# Design review: a minibinder for inosine triphosphate pyrophosphatase

The target is inosine triphosphate pyrophosphatase.

Target sequence: MSRPAITFVTGNAKKLKEFQAIIGDDSIKNQSVDLEEIQGSIKDISIKKVTAAAAQIKGPVLVEDTCLVFSALSKPGIELPGPYIKWFVDSVGVENLPKLLAGFEDKSAQTVCTFAFTEGPGEEIKLFQGITEGKIVEPRYNGDEVFGFDPIFEPIGFDQTFGEMDKSLKNTISHRFRALEKVKEFLKTRK

Starting binder: QTPEEQVAEAIDELARRNGISISDIEMTYDPAEGISRLSAYDANGILHVRQIPAESEEELRRLFEVYREYKASGMTLAEFFDSR

Co-folded model of the target and the binder:
């Protein structure tokens, strides 16, 4: 007896590619769904997003949110740019994001990936979070591919930004990897 | 099943499943949505979130007090809530 297939709800091709590289489970479907953008904490946004996705898919769903938190702009319960990082990248450009910290000595930052899962509408919700500590630096690249804020984030313990790292290395320490390790373990026990 | 019993069962399940102290279970009421939730991290760092039938912070506190009474009684869930 098998459970219904899980749908990973995202329209972001790069998120899907990283997900597939880490999870390696061909039974997981993908679908894009229009979901309302909301203001809130990382936890609140993730709960509301998976609830809305479940209501539309009417089956097991997985959603993802990626946040970049600048310590100098944030405090407990208020993460900035936080869940709005996509808008900052799209509007200001990744090249100009470090300028937001120009008046601050503290350049420390966190990348936060949160996956949310539910079996369907009204069912229990599970959140899987991964965090990578680092700092904001002037943009650095290695190669042609650009993914979000990767060029300005340098993880602790490395002298490369995520934009400089080989993808196989990044995928061993990233916020998304750390969240997906938890998802992967859950998937083993789901059946 | 009453709201008191539903909440007590949910707390017991979270504690048993995850080896979690009752003190590590959070209950929150969201006045904007009118929704209450239980949440707790399991041993693997996964946050479990459930909606529960409380429509105010006052009701949430009352449901937790009933849970404490149930645990202090030493009875099973069925014994305590059938005797009320």
């Amino acid at each position: 007896m098998s459970r219904p297939a899980i749908t990973f709800v995202t329209g972001n091709a790069k998120k899907l590619k990283e997900f597939q590289a880490i999870i390696g489970d061909d039974s997981i479907k993908n679908q894009s769904v229009d979901l309302e953008e909301i203001q809130g904490s990382i936890k609140d946004i993730s709960i509301k997003k998976v609830t809305a996705a479940a209501a539309q898919i009417k089956g097991p769903v997985l959603v993802e949110d990626t946040c970049l938190v600048f310590s100098a702009l944030s405090k407990p319960g208020i993460e900035l740019p936080g869940p709005y990082i996509k808008w900052f990248v799209d509007s200001v450009g990744v090249e100009n994001l470090p300028k937001l910290l120009a008046g601050f000595e503290d350049k420390s930052a966190q990348t936060v990936c949160t996956f949310a899962f539910t079996e369907g509408p009204g069912e229990e919700i599970k959140l899987f979070q991964g965090i990578t500590e680092g700092k904001i630096v002037e943009p650095r690249y290695n190669g042609d591919e650009v993914f979000g804020f990767d060029p300005i984030f340098e993880p602790i313990g490395f002298d490369q930004t995520f934009g400089e790292m080989d993808k196989s290395l990044k995928n061993t320490i990233s916020h998304r990897f750390r969240a997906l390790e938890k998802v992967k373990e859950f998937l083993k026990t789901r059946k | 099943q009453t709201p008191e019993e539903q909440v007590a069962e949910a707390i017991d399940e979270l504690a048993r499943r995850n080896g979690i102290s009752i003190s590590d279970i959070e209950m929150t009421y969201d006045p904007a949505e009118g929704i209450s939730r239980l949440s707790a991290y399991d041993a693997n760092g996964i946050l479990h979130v459930r909606q529960i039938p409380a429509e105010s912070e006052e009701e949430l506190r009352r449901l937790f007090e009933v849970y404490r009474e149930y645990k202090a009684s030493g009875m099973t869930l069925a014994e305590f809530f059938d005797s009320r």

All structures here are computed rather than measured, so every effect on binding is a prediction.

## 1. p.Glu33Leu/p.Leu47Gln/p.Val49Pro

Predicted binding under p.Glu33Leu/p.Leu47Gln/p.Val49Pro is severely impaired relative to the starting binder, which remains the current lead. In that design, binder Glu33 forms a salt bridge with target Lys48, while binder Leu47 and Val49, on strand 3, make backbone hydrogen bonds to target Leu127 and Ile125. The variant cannot be placed reliably. Proline lacks an amide hydrogen and may break this strand pairing, though its effect is not isolated.

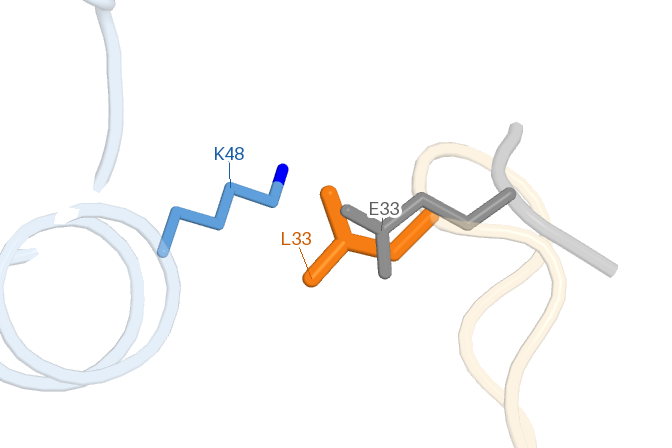
Binder p.Glu33Leu is overlaid on the earlier pose, with the old side chain gray, the new one orange and target Lys48 blue. Only one of the repeated predictions is pictured each time, with dashes for its possible hydrogen bonds; only those that persist from model to model count as bonds in the text.

## 2. p.Arg17Gln/p.Leu47Lys

Computationally, the binder carrying p.Arg17Gln/p.Leu47Lys binds less well than the current lead. Binder position 17, on helix 1, loses its salt bridge to target Glu124. Binder Lys47 keeps leucine's contacts, but its positive charge may be unwelcome beside target Lys43.

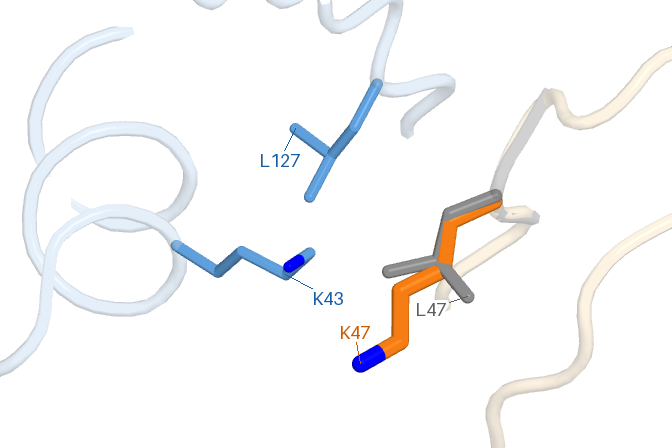
Binder p.Leu47Lys is shown with target Lys43 and Leu127.

## 3. p.Arg37Lys/p.Gly45Ser

In the p.Arg37Lys/p.Gly45Ser variant, modeled recognition of the target roughly equals that of the current lead. Before and after, binder position 37 only grazes target Ile47, as position 45 does target Leu127 and Lys182. Neither mutation is kept.

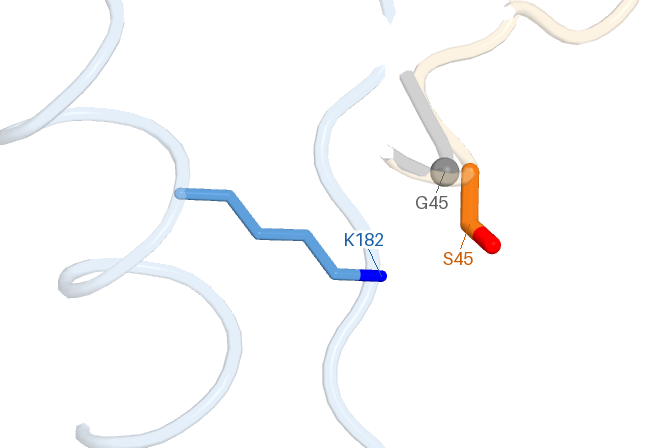
Binder p.Gly45Ser is shown with target Lys182.

## 4. p.Glu33Asp/p.Ile46Thr

Once p.Glu33Asp/p.Ile46Thr is made, the binder is expected to grip about as tightly as the current lead, which stays. The shorter binder Asp33 loses the salt bridge to target Lys48. Binder Thr46 rests against target Phe128 but no longer Lys126, and binder Val49 gains packing with target Ile125. The lost contacts seem dispensable or compensated.

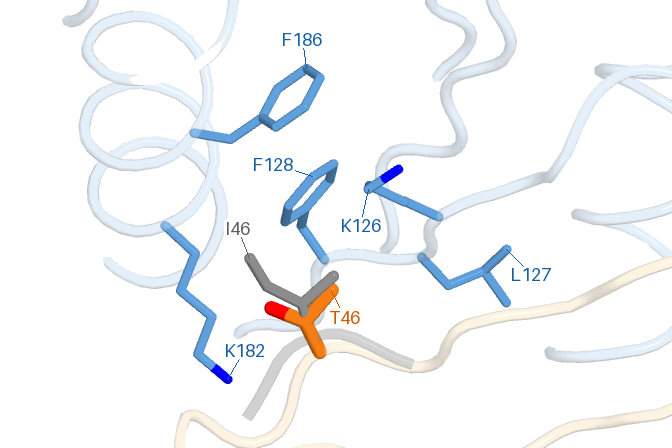
Binder p.Ile46Thr appears among target residues including Lys126 and Phe128.

## 5. p.Ile46Lys/p.Leu47Glu/p.Val49Pro

Under p.Ile46Lys/p.Leu47Glu/p.Val49Pro, predicted binding is far worse, and no trustworthy pose emerges. Charges replace the binder's hydrophobic side chains at target Phe128 and Leu127, and proline again enters the pairing strand. Any of these could contribute.

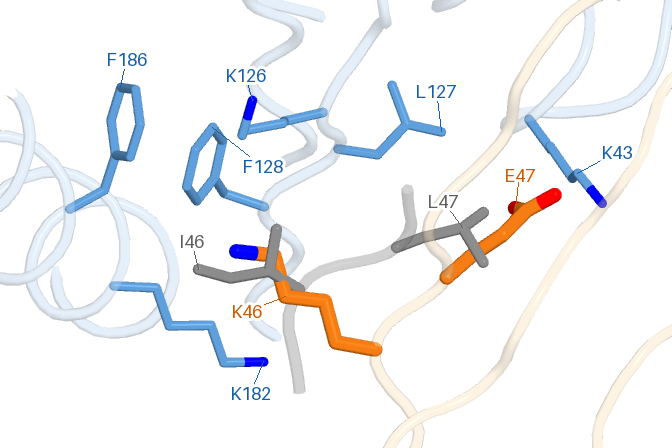
Binder p.Ile46Lys/p.Leu47Glu is overlaid on the earlier pose near target Lys43, Lys126, Leu127 and Phe128.

## 6. p.Ser39Glu/p.Arg50Lys

The p.Ser39Glu/p.Arg50Lys variant's affinity is estimated to be higher than that of the current lead. On strand 2, binder Glu39 replaces serine's hydrogen bond to target Lys43 with a salt bridge. Binder position 50 trades packing on target Glu124 for a hydrogen bond to the backbone of target Gly122. Target Glu124 now packs against binder Leu14 and hydrogen-bonds with binder Asn18. Charge pairing and a better fit at this target loop may both help, and both mutations are carried forward.

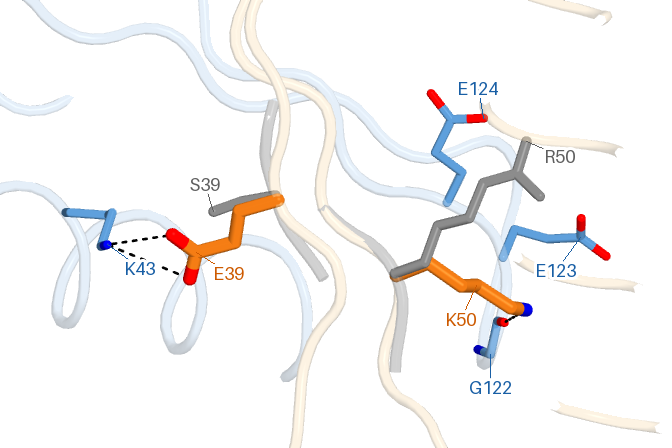
Binder p.Ser39Glu/p.Arg50Lys is shown with target Lys43, Gly122 and Glu124.

## 7. p.Leu14Met/p.Asn18His

Modeled binding under p.Leu14Met/p.Asn18His is essentially preserved, and the current lead stays. Binder Met14 only brushes target Glu124, but binder His18 keeps the hydrogen bond and adds packing there. That may offset the losses, which include binder His48's hydrogen bond to the same glutamate.

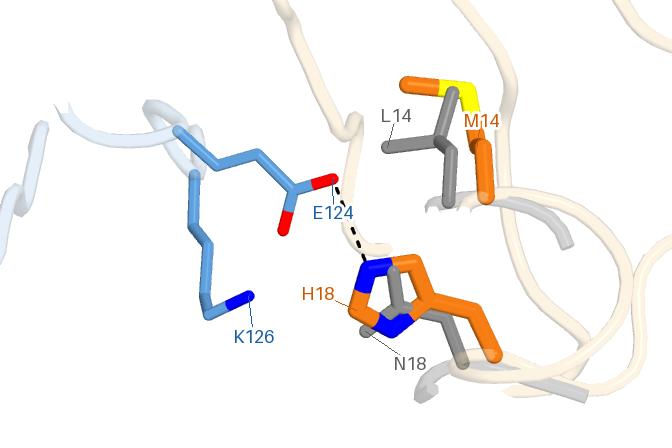
Binder p.Leu14Met/p.Asn18His appears beside target Glu124 and Lys126.

## 8. p.Glu39Ala/p.Val49Ala

Computationally, the binder carrying p.Glu39Ala/p.Val49Ala compares unfavorably with the current lead. Binder Ala39 cannot bridge to target Lys43, and Ala49 keeps its backbone bond but loses packing on target Ile47. A new salt bridge from binder Asp30 to target Lys48 apparently falls short of compensating.

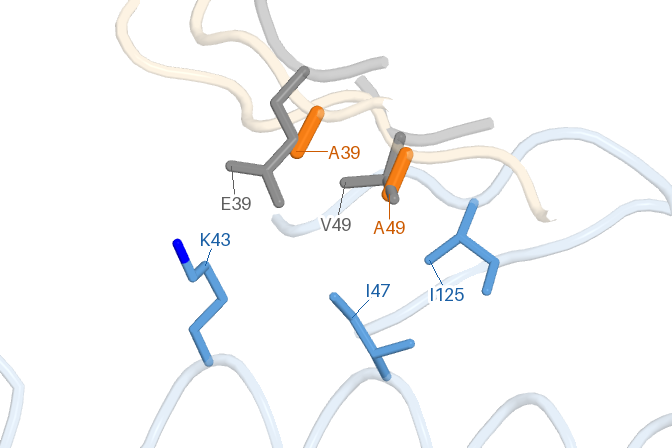
Binder p.Glu39Ala/p.Val49Ala is shown with target Lys43, Ile47 and Ile125.

## 9. p.Leu14Thr/p.Gly45Ser

In the p.Leu14Thr/p.Gly45Ser variant, predicted recognition is poorer than in the current lead. Binder Thr14 loses leucine's packing on target Glu124, while binder Ser45 remains peripheral. Since variant 3 tolerates that serine, the short threonine, which also suits helices less well, is the likelier cause.

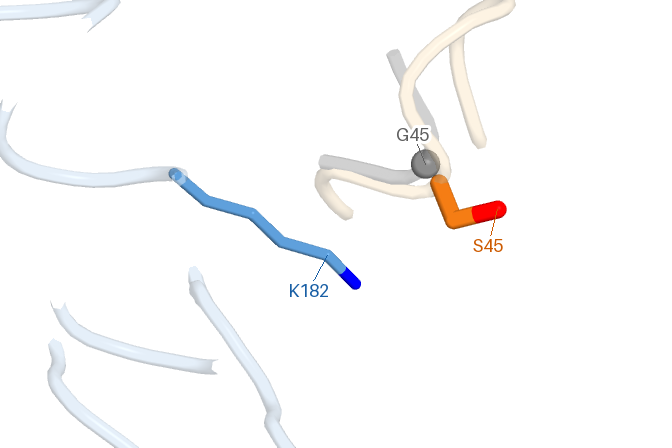
Binder p.Gly45Ser appears near target Lys182.

## 10. p.Asn18Met/p.Lys50Trp

Once p.Asn18Met/p.Lys50Trp is made, the binder is expected to grip more loosely than the current lead. The hydrogen bonds from these positions to target Glu124 and Gly122 disappear. Binder Trp50 lies against target Glu124 while binder Leu14 loses that contact, suggesting that bulk is a poor substitute for the polar bonds.

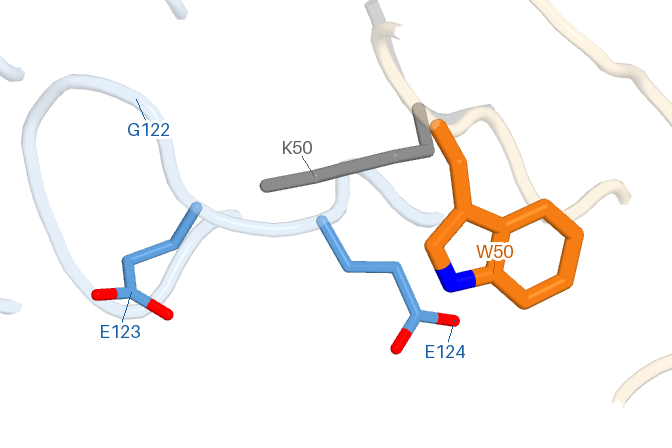
Binder p.Lys50Trp is shown with target Gly122, Glu123 and Glu124.

## 11. p.Leu14Gln/p.Leu47Ile/p.His48Leu

Under p.Leu14Gln/p.Leu47Ile/p.His48Leu, computed binding is much worse. Binder Gln14 scarcely reaches target Glu124, and binder Leu48 cannot hydrogen-bond to it as histidine does. Binder Ile47 still pairs with target Leu127 but loses target Lys43, perhaps because it branches closer to the backbone. Binder Lys50 also releases target Gly122, so the damage may be cumulative.

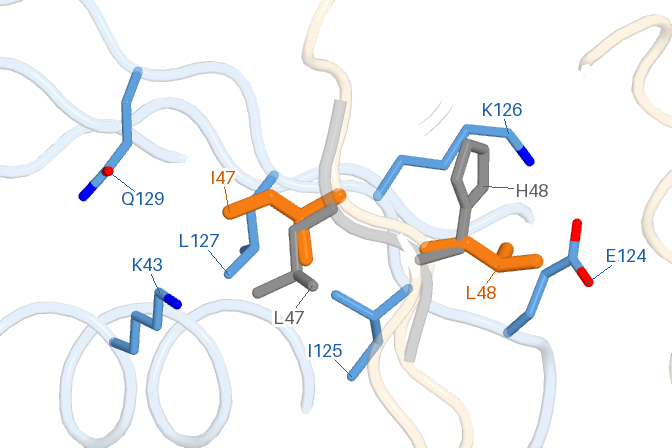
Binder p.Leu47Ile/p.His48Leu appears with target Lys43, Glu124, Lys126 and Leu127.

## 12. p.Asn18Gly/p.Leu47Ala

The p.Asn18Gly/p.Leu47Ala variant's affinity is estimated to be far below that of the current lead. Binder Gly18 loses the bond to target Glu124 and may loosen helix 1. Binder Ala47 retains strand pairing but no longer reaches target Lys43. Binder Leu14's packing and Lys50's hydrogen bond also go, and binder Arg17 approaches the like-charged target Lys126.

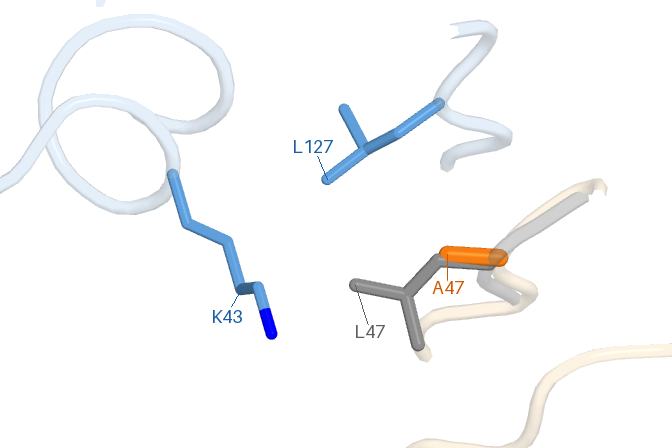
Binder p.Leu47Ala is shown with target Lys43 and Leu127.

## 13. p.Arg37Lys/p.Gly45Arg/p.Lys50Thr

Predicted binding under p.Arg37Lys/p.Gly45Arg/p.Lys50Thr is impaired. In the current lead, binder Arg37 packs against target Ile47, which lysine only skims. Binder Thr50 loses the bond to target Gly122, and binder Leu14 and Asn18 disengage from target Glu124. Binder Arg45 gains no firm contact and may be repelled by target Lys182.

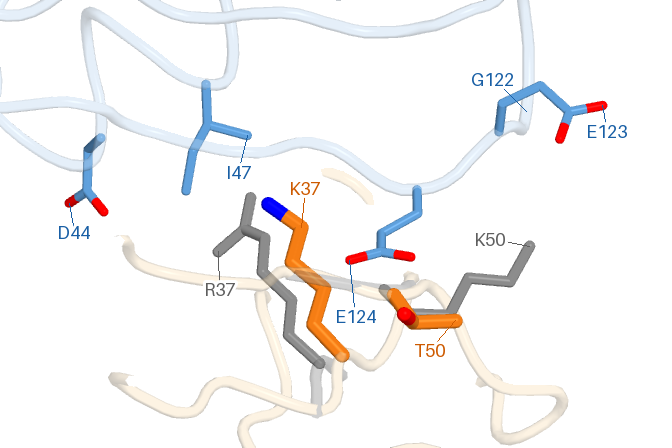
Binder p.Arg37Lys/p.Lys50Thr appears with target Asp44, Ile47, Gly122 and Glu124.

## 14. p.Glu39Asp/p.Ile46Tyr/p.Lys50Met

Computationally, the binder carrying p.Glu39Asp/p.Ile46Tyr/p.Lys50Met binds far less well than the current lead. Its pose is uncertain, so contacts cannot explain the result. Aspartate may be too short for target Lys43, tyrosine may crowd target Phe128, and methionine's side chain cannot donate a hydrogen bond to target Gly122.

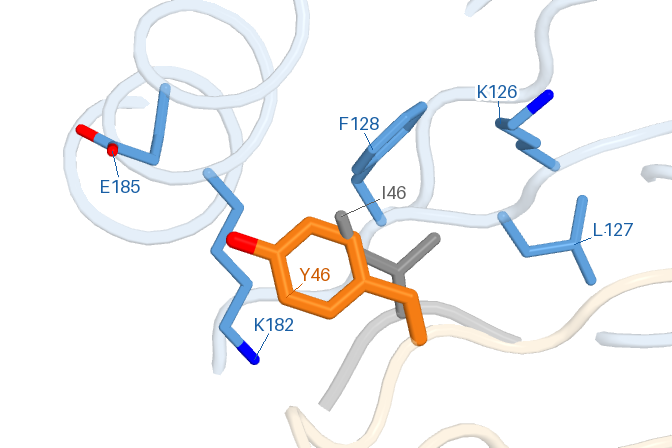
Binder p.Ile46Tyr is shown with target Lys126, Phe128 and Lys182.

## 15. p.Asn44Glu/p.Leu47Ser/p.His48Val

In the p.Asn44Glu/p.Leu47Ser/p.His48Val variant, modeled recognition is poorer than in the current lead. Binder Glu44, in a loop, loses asparagine's faint contact with target Lys182. Binder Ser47 gives up packing on target Lys43, and binder Val48 lacks histidine's hydrogen bond to target Glu124. New contacts, including a salt bridge from binder Arg17 to target Glu123, seem insufficient to compensate.

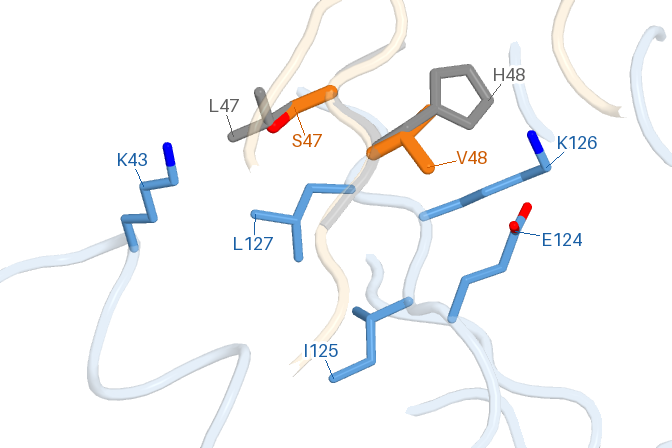
Binder p.Leu47Ser/p.His48Val appears with target Lys43, Glu124, Lys126 and Leu127.

## 16. p.Gly45Asp/p.Leu60Arg/p.Arg68Asn

Once p.Gly45Asp/p.Leu60Arg/p.Arg68Asn is made, the binder is expected to grip more tightly than the current lead. Binder Asp45 forms a salt bridge with target Lys182, which glycine hardly contacts. Binder Asp30 gains a bridge to target Lys48 and binder Gln51 a hydrogen bond to target Thr51, although binder Arg37 nears that lysine's like charge. Asp45 is a plausible contributor, but binder positions 60 and 68, on helix 2, could act indirectly despite having no lasting target contact. All three mutations are kept.

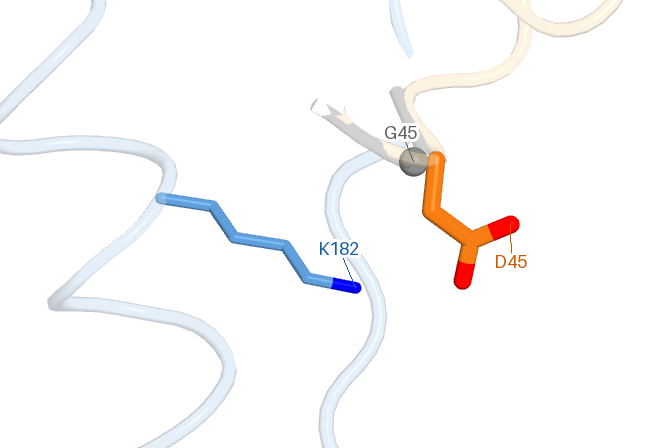
Binder p.Gly45Asp is shown with target Lys182.

## What the predictions favor

The best design is variant 16, which carries p.Ser39Glu/p.Gly45Asp/p.Arg50Lys/p.Leu60Arg/p.Arg68Asn and is predicted, with a confident interface, to bind far better than the start.

Final binder: QTPEEQVAEAIDELARRNGISISDIEMTYDPAEGISRLEAYDANDILHVKQIPAESEEERRRLFEVYNEYKASGMTLAEFFDSR

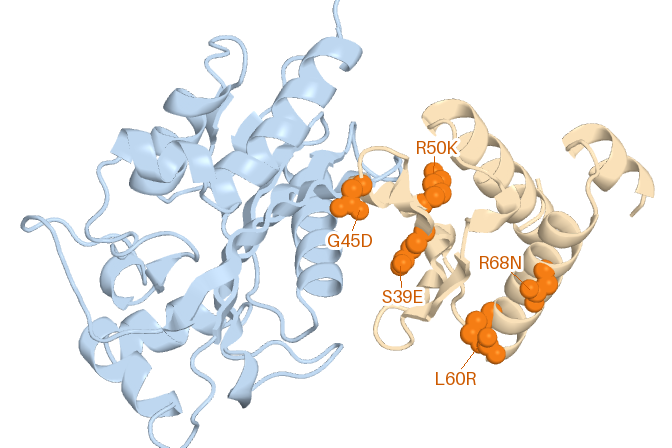
The final complex shows the target in pale blue, the binder in pale orange and the mutated side chains as orange spheres.

The predictions favor a binder strand paired with target Ile125 and Leu127, with hydrophobic side chains along it: binder Leu47 against target Lys43 and Leu127, and binder Val49 against target Ile47. Binder position 46 covers target Phe128 with either isoleucine or threonine.

Around this core, they favor binder acids facing target lysines, notably Glu39 at Lys43 and Asp45 at Lys182. At the target's Gly122 to Glu124 loop, they favor packing from binder Leu14 and hydrogen bonds from binder Asn18, His48 and Lys50, with Met14 and His18 tolerated together.

They disfavor binder variants that put proline at 49, replace Leu47, shorten Glu39, or remove the hydrogen bonds at 18 or 50. Because every variant combines mutations, these single-position preferences remain inferences.